Side-chain changes in a minibinder against an SLT domain protein

The target was a transglycosylase SLT domain-containing protein from Enterobacterales, and the binder was a 74-residue minibinder with three helices.

Target sequence: MRSLMALILLSAVFHSQPTEAYCFNIAGEKNRIDPLLLKSIAIQESNLNQHAINLSGNKLKRSKDYGLMQINSLHIPQLKKKGIIKTERDLLNKPCLNVQIAAEILSQHLHICGRNWECLGSYNAGFARSQKRTREIYAKKIRKIYTTLYHERKSRKNENAHYLANVKMVR

Starting binder: MDVGFMNIDLDYEFKNFFQFGKEMEHDDELSEEEKERRRKVYRKMKKLQKIFKKNGDLTEPEIEELVELMRQLL

The predicted pose of the binder on its target:
Amino acid sequence: MRSLMALILLSAVFHSQPTEAYCFNIAGEKNRIDPLLLKSIAIQESNLNQHAINLSGNKLKRSKDYGLMQINSLHIPQLKKKGIIKTERDLLNKPCLNVQIAAEILSQHLHICGRNWECLGSYNAGFARSQKRTREIYAKKIRKIYTTLYHERKSRKNENAHYLANVKMVR
Amino acid sequence: MDVGFMNIDLDYEFKNFFQFGKEMEHDDELSEEEKERRRKVYRKMKKLQKIFKKNGDLTEPEIEELVELMRQLL
């Protein structure tokens, strides 16, 4: 019975709410970012695959993107210098750390550019003038996922309130 | 581990923004007036970069000055 309940909790984590395993709530609260926005980015970037590695290219140089939030390898020198990671493998093996790093990067981007959907695209494409359309396309994708997650959370709260009201009436 | 110790990656951002400055000199969509405005901003950013290179960091007021200069280039 205990192992079945543990499996159910892990399954619910993937589909419904931010969890301690990925730390969307912790990272969002610390950085003043909606945890559903962070989850939306994780879905877009890796489909929630903490082991994802992808090539990332720009005209300056090729790089890699690591893990749940696809942290760009160009950040690795500072992450190591600050003792936040030991090696790039930590970005795969420690999904909570990956999310927390990504939330700080996003917070810095929103601080620079503004807290709006247009500026969210800088997480993907940076700030180059030539990447304006890329930023807009990315932001639109994230906004679509976010809206879906937001409505699912709202619908679940309404269902819970309805269920509690029905239990009350049974007395 | 708490990651709330991560500051703006100053090496990364200076490198990127100065590269944008090189690119904007050849940007046909920008007027010469706008290019000159941006050149003034990049000159101020260069002063902050020299401070960063000398001290290995920027103070919090210097970081906010840098952020404001970056906003003027977006």
């Amino acid at each position: 019975m205990r192992s079945l309940m543990a499996l159910i909790l892990l399954s619910a984590v993937f589909h419904s709410q931010p969890t301690e395993a990925y730390c969307f709530n912790i990272a969002g609260e610390k950085n003043r970012i909606d945890p559903l926005l962070l989850k939306s980015i994780a879905i877009q970037e890796s489909n929630l695959n903490q082991h994802a590695i992808n090539l990332s290219g720009n005209k300056l140089k090729r790089s890699k993107d690591y893990g749940l939030m696809q942290i760009n390898s160009l950040h690795i020198p500072q992450l190591k210098k600050k003792g936040i990671i030991k090696t790039e493998r930590d970005l795969l093996n420690k999904p909570c750390l990956n999310v927390q790093i990504a939330a700080e990067i996003l917070s810095q981007h929103l601080h620079i550019c503004g807290r709006n959907w247009e500026c969210l695209g800088s997480y993907n494409a940076g700030f180059a003038r030539s990447q304006k359309r890329t930023r807009e396309i990315y932001a639109k994708k994230i906004r679509k996922i976010y809206t879906t997650l937001y409505h699912e959370r709202k619908s679940r709260k309404n269902e819970n309130a309805h269920y509690l009201a029905n239990v009350k009436m049974v007395r | 581990m708490d990651v709330g110790f991560m500051n703006i990656d100053l090496d990364y951002e200076f490198k990127n923004f100065f590269q944008f400055g090189k690119e904007m000199e050849h940007d046909d969509e920008l007027s010469e007036e706008e290019k000159e405005r941006r050149r003034k901003v990049y000159r101020k950013m260069k002063k902050l970069q020299k401070i960063f290179k000398k001290n290995g960091d920027l103070t919090e007021p210097e970081i906010e000055e840098l952020v404001e200069l970056m906003r003027q280039l977006l």

The site was largely helical, running from target H75, Q78 and L79 across E104, Q108, H111 and I112 to a loop bearing F127, A128 and R129. The binder met it mainly with helices 1 and 3. All structures here were computed, and the binding outcomes were predicted from them rather than measured. Each variant was made from the best design so far and compared with it.

1. M6L and D9L, both in helix 1, were together predicted to destabilize the complex severely. Binder M6 had rested against target L79, E104 and I105, and binder D9 against target Q78. The variant could not be placed reliably, and neither leucine could be blamed individually.

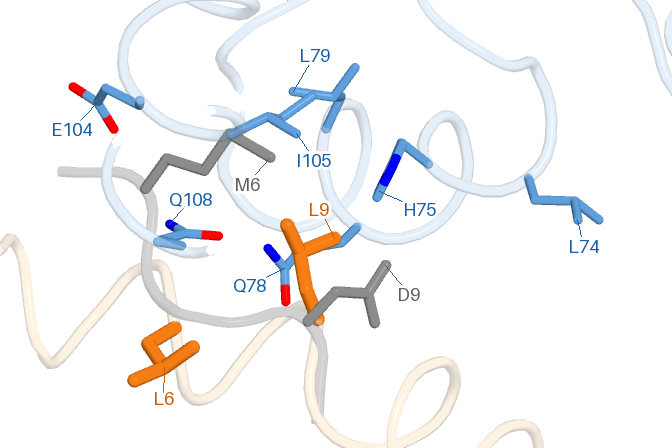
M6L and D9L laid onto the earlier pose near target Q78, L79, E104 and I105, with old side chains gray, new ones orange and target residues blue. Throughout, dashed lines are the polar contacts of just the one model drawn; only those that persist from model to model count as bonds in the text.

2. L30Y, in the loop after helix 1, and R38Y, in helix 2, were predicted to destabilize the complex. The leucine had leaned on target R129, and the arginine had sat near that same positive charge. Any relief of repulsion apparently failed to offset the cost of the paired changes, though the variant's position was too uncertain to show why.

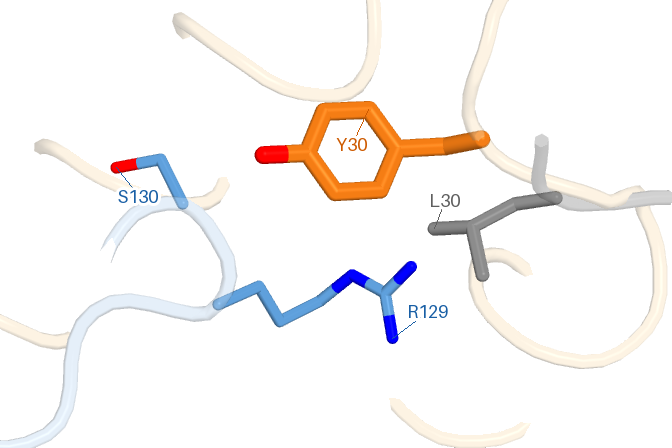
L30Y laid onto the earlier pose beside target R129 and S130.

3. V3H, at the start of helix 1, left predicted stability about the same and was not kept. The valine had grazed target Q100 and E104, and the histidine only brushed target K30, suggesting a peripheral position. Binder N7 lost a backbone hydrogen bond to target Q78 at no evident cost.

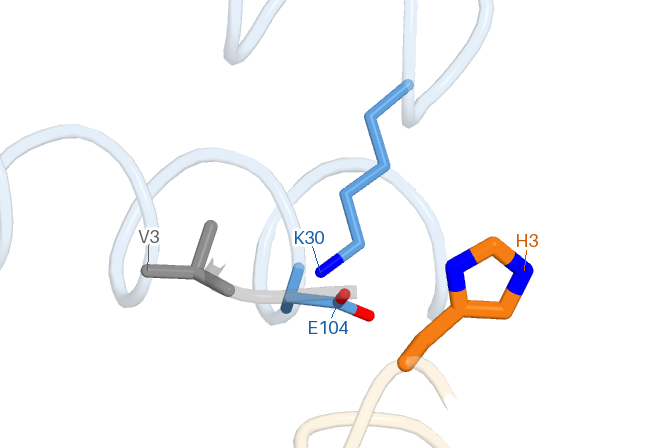
V3H near target K30 and E104, with the old binder laid onto the new pose.

4. The loop change L30N was predicted to destabilize the complex greatly. No dependable binding arrangement emerged, but a short, polar asparagine was plausibly a poor substitute for leucine against the long side chain of target R129.

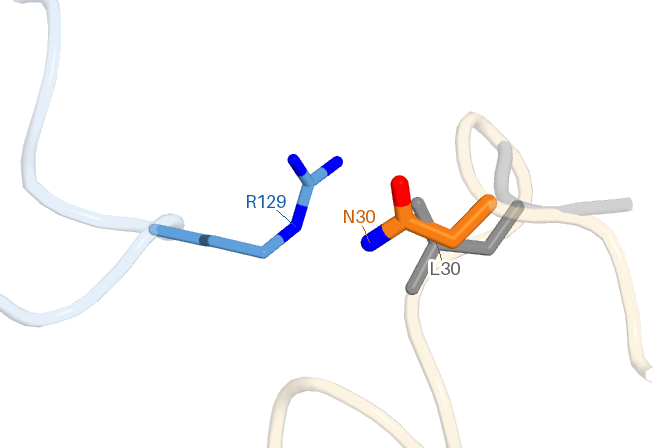
L30N laid onto the earlier pose beside target R129.

5. E13Y, in helix 1, was predicted to stabilize the complex and was carried forward. The glutamate had scarcely reached target H109 and F127. The tyrosine lay against both, as well as target Q108 and I112, and hydrogen-bonded to Q108. A ring with a polar tip probably suited this mixed surface.

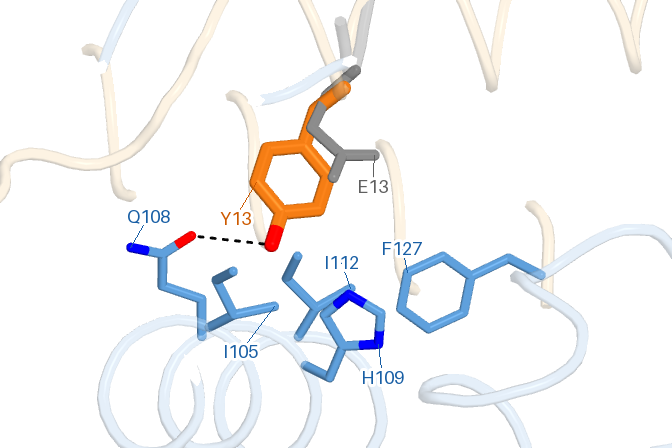
E13Y among target Q108, H109, I112 and F127.

6. With D2N, in the N-terminal loop, predicted stability was essentially unchanged, and the aspartate stayed. A glancing contact with target K30 gave way to an equally faint one with target Q108. Binder M1 gained contact with target H111 while binder M6 lost target I105, perhaps an even trade.

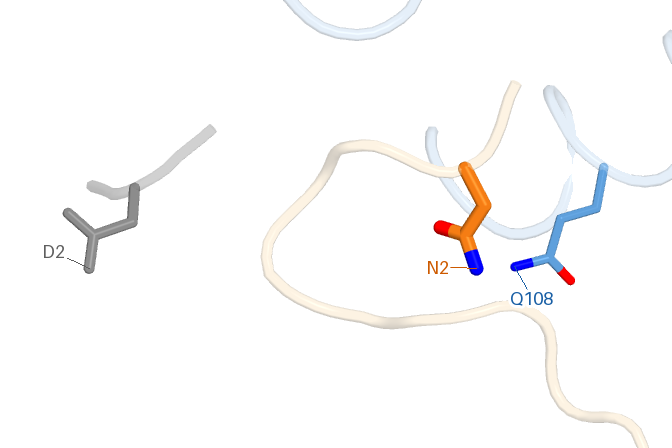
D2N near target Q108, with the old binder laid onto the new pose.

7. R38K, in helix 2, was predicted to destabilize the complex. Unlike the arginine, which had sat near the like charge of target R129, the lysine made no persistent contact, so charge repulsion did not explain the result. The loss of packing between binder M6 and target I105 may have contributed.

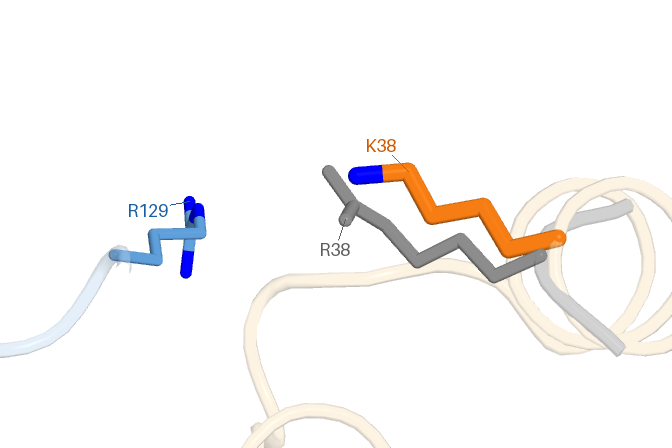
R38K and target R129.

8. N7E, in helix 1, was predicted neither to stabilize nor to destabilize the complex and was set aside. The asparagine had by now only skimmed target K82 and Q108. The glutamate made a salt bridge to target K82 and a backbone hydrogen bond to target Q78, and binder F5 met target E104. These gains may only have repaid the cost of shedding water.

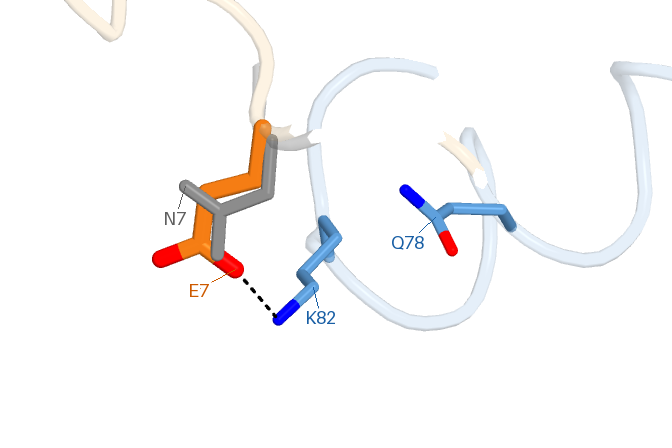
N7E beside target Q78 and K82.

9. In helix 3, V67M was predicted to destabilize the complex. Both side chains sat against target H111 and I112, and binder E29 even gained a salt bridge to target R129. The contacts left the decline unexplained.

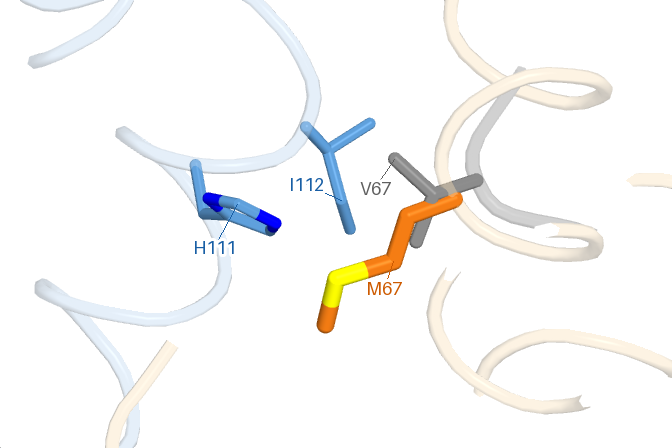
V67M beside target H111 and I112.

10. Combining D9Q and Y12W in helix 1 was predicted to destabilize the complex sharply. The aspartate had hydrogen-bonded to target H75 and touched Q78, while the tyrosine had covered target L74 and H75. Tryptophan may have been too bulky, but the variant had no trustworthy placement and the two effects could not be separated.

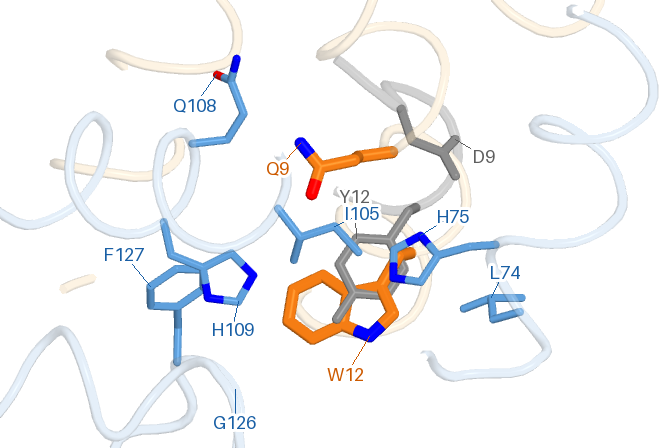
Y12W and D9Q with target L74, H75, I105 and Q108.

11. R71Q, in helix 3, was predicted to destabilize the complex. Glutamine preserved the arginine's hydrogen bonds to the backbone of target H111 and I112, but binder M6 lost contact with target L79 and I84. That loss may have mattered, or a charged donor may have held the backbone carbonyls better.

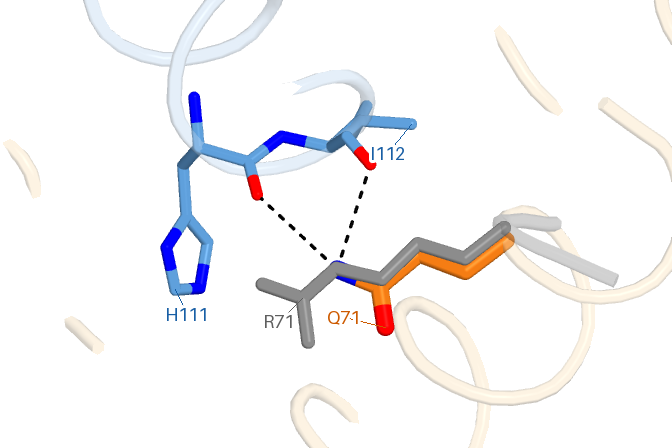
R71Q beside target H111 and I112.

12. For M70H, also in helix 3, the prediction was a strongly destabilized complex. The methionine had rested on target I112, and the variant could not be positioned with confidence. A stiffer, more polar histidine was probably a poor partner for that hydrophobic side chain.

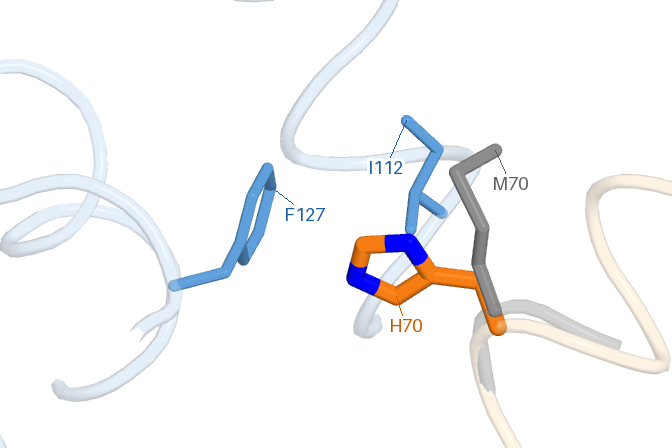
M70H laid onto the earlier pose near target I112 and F127.

13. D9L, in helix 1, was predicted to stabilize the complex greatly and joined E13Y in the best design so far. The aspartate's hydrogen bond to target H75 and contact with Q78 gave way to leucine packing against target H75 and I105, suggesting that this spot preferred a nonpolar group. The binder also shifted: its M1 reached target Q108 and H111, its D2 approached the like charge of target E104, and its M6 left target L79, I84 and I105. This cast suspicion on M6L in trial 1, although that variant had also lacked E13Y.

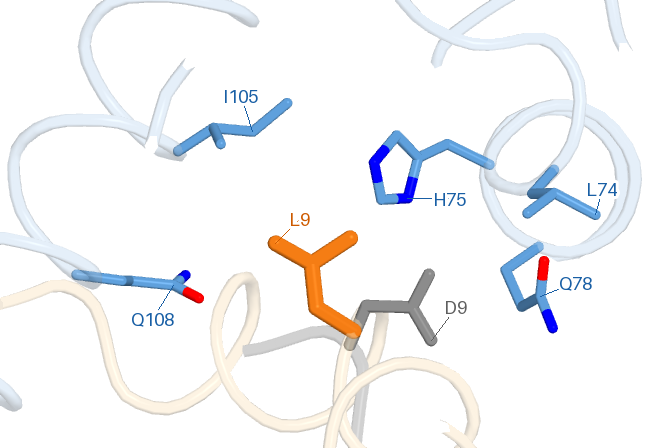
D9L among target H75, Q78 and I105.

14. M1Y at the N-terminus and I8Q in helix 1 were predicted to destabilize the complex severely. The tyrosine kept the methionine's contacts with target Q108 and H111, whereas the glutamine kept target K82 but lost Q78. Binder F5 and L9 also parted from target I101 and I105, respectively. Poorer hydrophobic packing was a likely cause, though neither change was isolated.

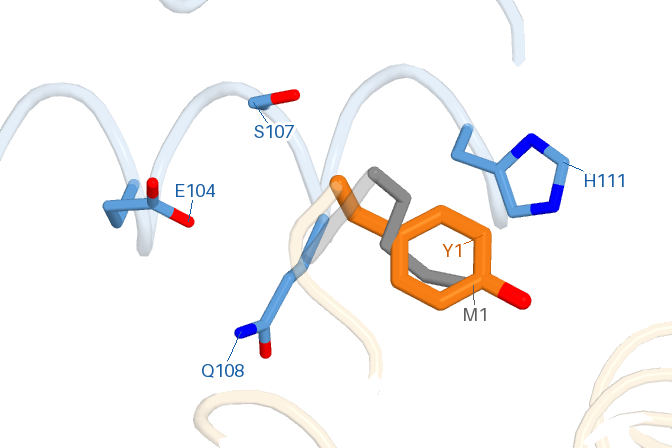
M1Y near target E104, S107, Q108 and H111.

15. The loop changes D2N and D57E were together predicted to stabilize the complex, and both were kept. The asparagine hydrogen-bonded to and lay against target E104, where the aspartate had presented a like charge. Binder position 57 had no lasting target contact before or after. D2N had been neutral in trial 6, so it may have helped only once the binder had shifted, but a contribution from D57E could not be excluded.

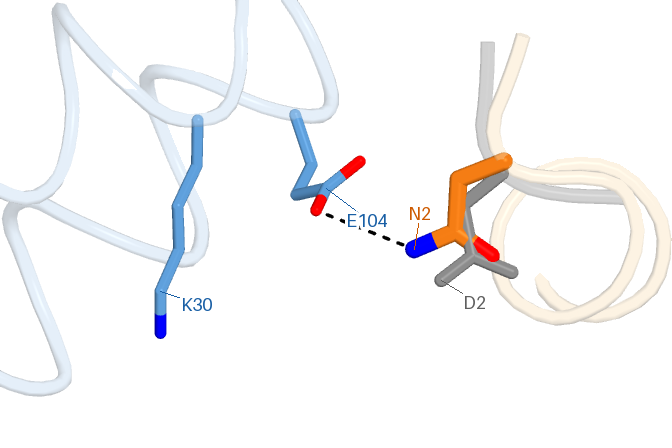
D2N with target K30 and E104.

16. Y12M, in helix 1, was predicted to destabilize the complex strongly. Methionine still touched target H75, but binder L9 lost that residue, binder I8 lost target I84, and binder Y13 lost its hydrogen bond to target Q108. New packing elsewhere did not compensate, suggesting that the tyrosine had helped to seat the helix.

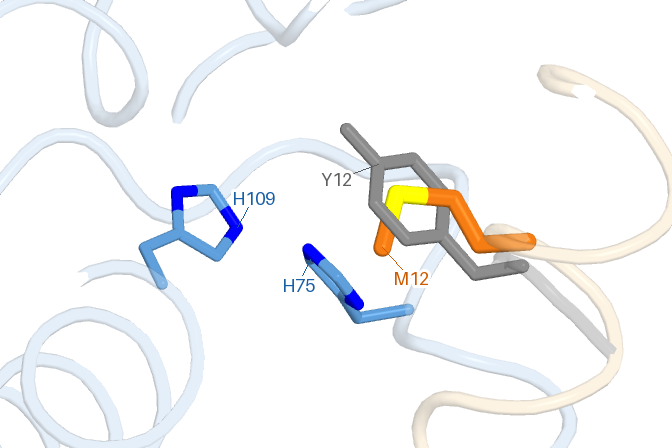
Y12M with target H75 and H109.

17. At the N-terminus, M1Q brought a large predicted destabilization of the complex. Glutamine met target H111 as methionine had, and binder F5, L9 and Y12 all gained contacts, so the contacts gave no clear explanation. The histidine ring may have favored a less polar neighbor.

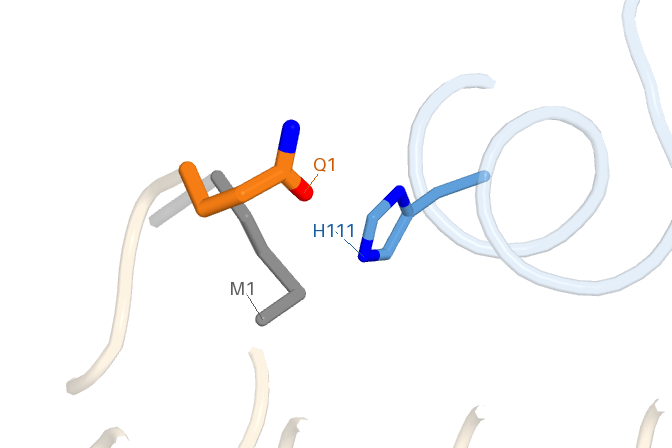
M1Q beside target H111.

18. F20A, in helix 1, made little difference to predicted stability and was not adopted. Alanine retained the contact with target A128 but lost target F127, while packing toward the binder's N-terminus rearranged with both gains and losses. The ring therefore seemed dispensable.

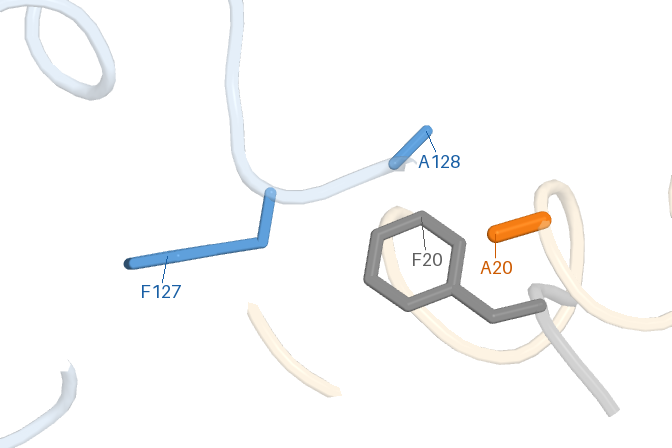
F20A beside target F127 and A128.

The best design overall came from trial 15. It carried D2N, D9L, E13Y and D57E, and was predicted to form a far more stable complex than the starting binder, with a confidently modeled interface.

Final binder: MNVGFMNILLDYYFKNFFQFGKEMEHDDELSEEEKERRRKVYRKMKKLQKIFKKNGELTEPEIEELVELMRQLL

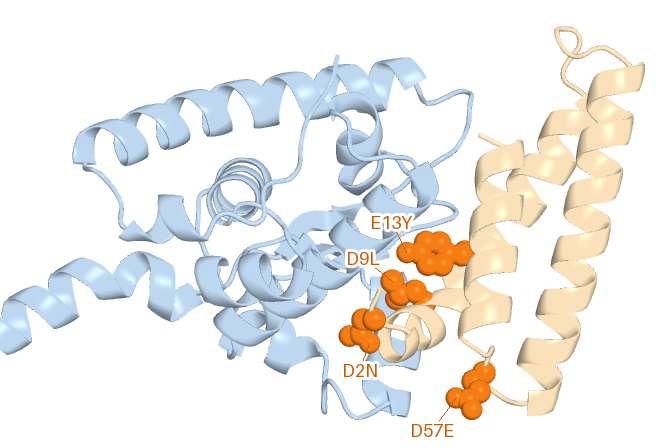
The whole final complex, with the target pale blue, the binder pale orange and the side chains of D2N, D9L, E13Y and D57E as orange spheres.

Against this target, the predictions favored a nonpolar and aromatic face on binder helix 1: leucine at position 9 against target H75 and I105, tyrosine at 12 on target H75, and tyrosine at 13 spanning target Q108, H109, I112 and F127. Binder F5 and I8 covered the patch around target I84, though neither was changed alone. At the N-terminus, methionine was preferred at position 1, and probably a neutral hydrogen-bonding residue at 2, facing target E104. On helix 3, the predictions favored keeping V67, M70 and R71 around target H111 and I112.

Binder positions 3, 7 and 20 tolerated the changes tried. The predictions argued against acidic residues at binder positions 9 and 13, more polar replacements at 1, 30 and 70, methionine at 12 or 67, and glutamine at 71. They also favored leaving binder R38 in place, despite its closeness to target R129.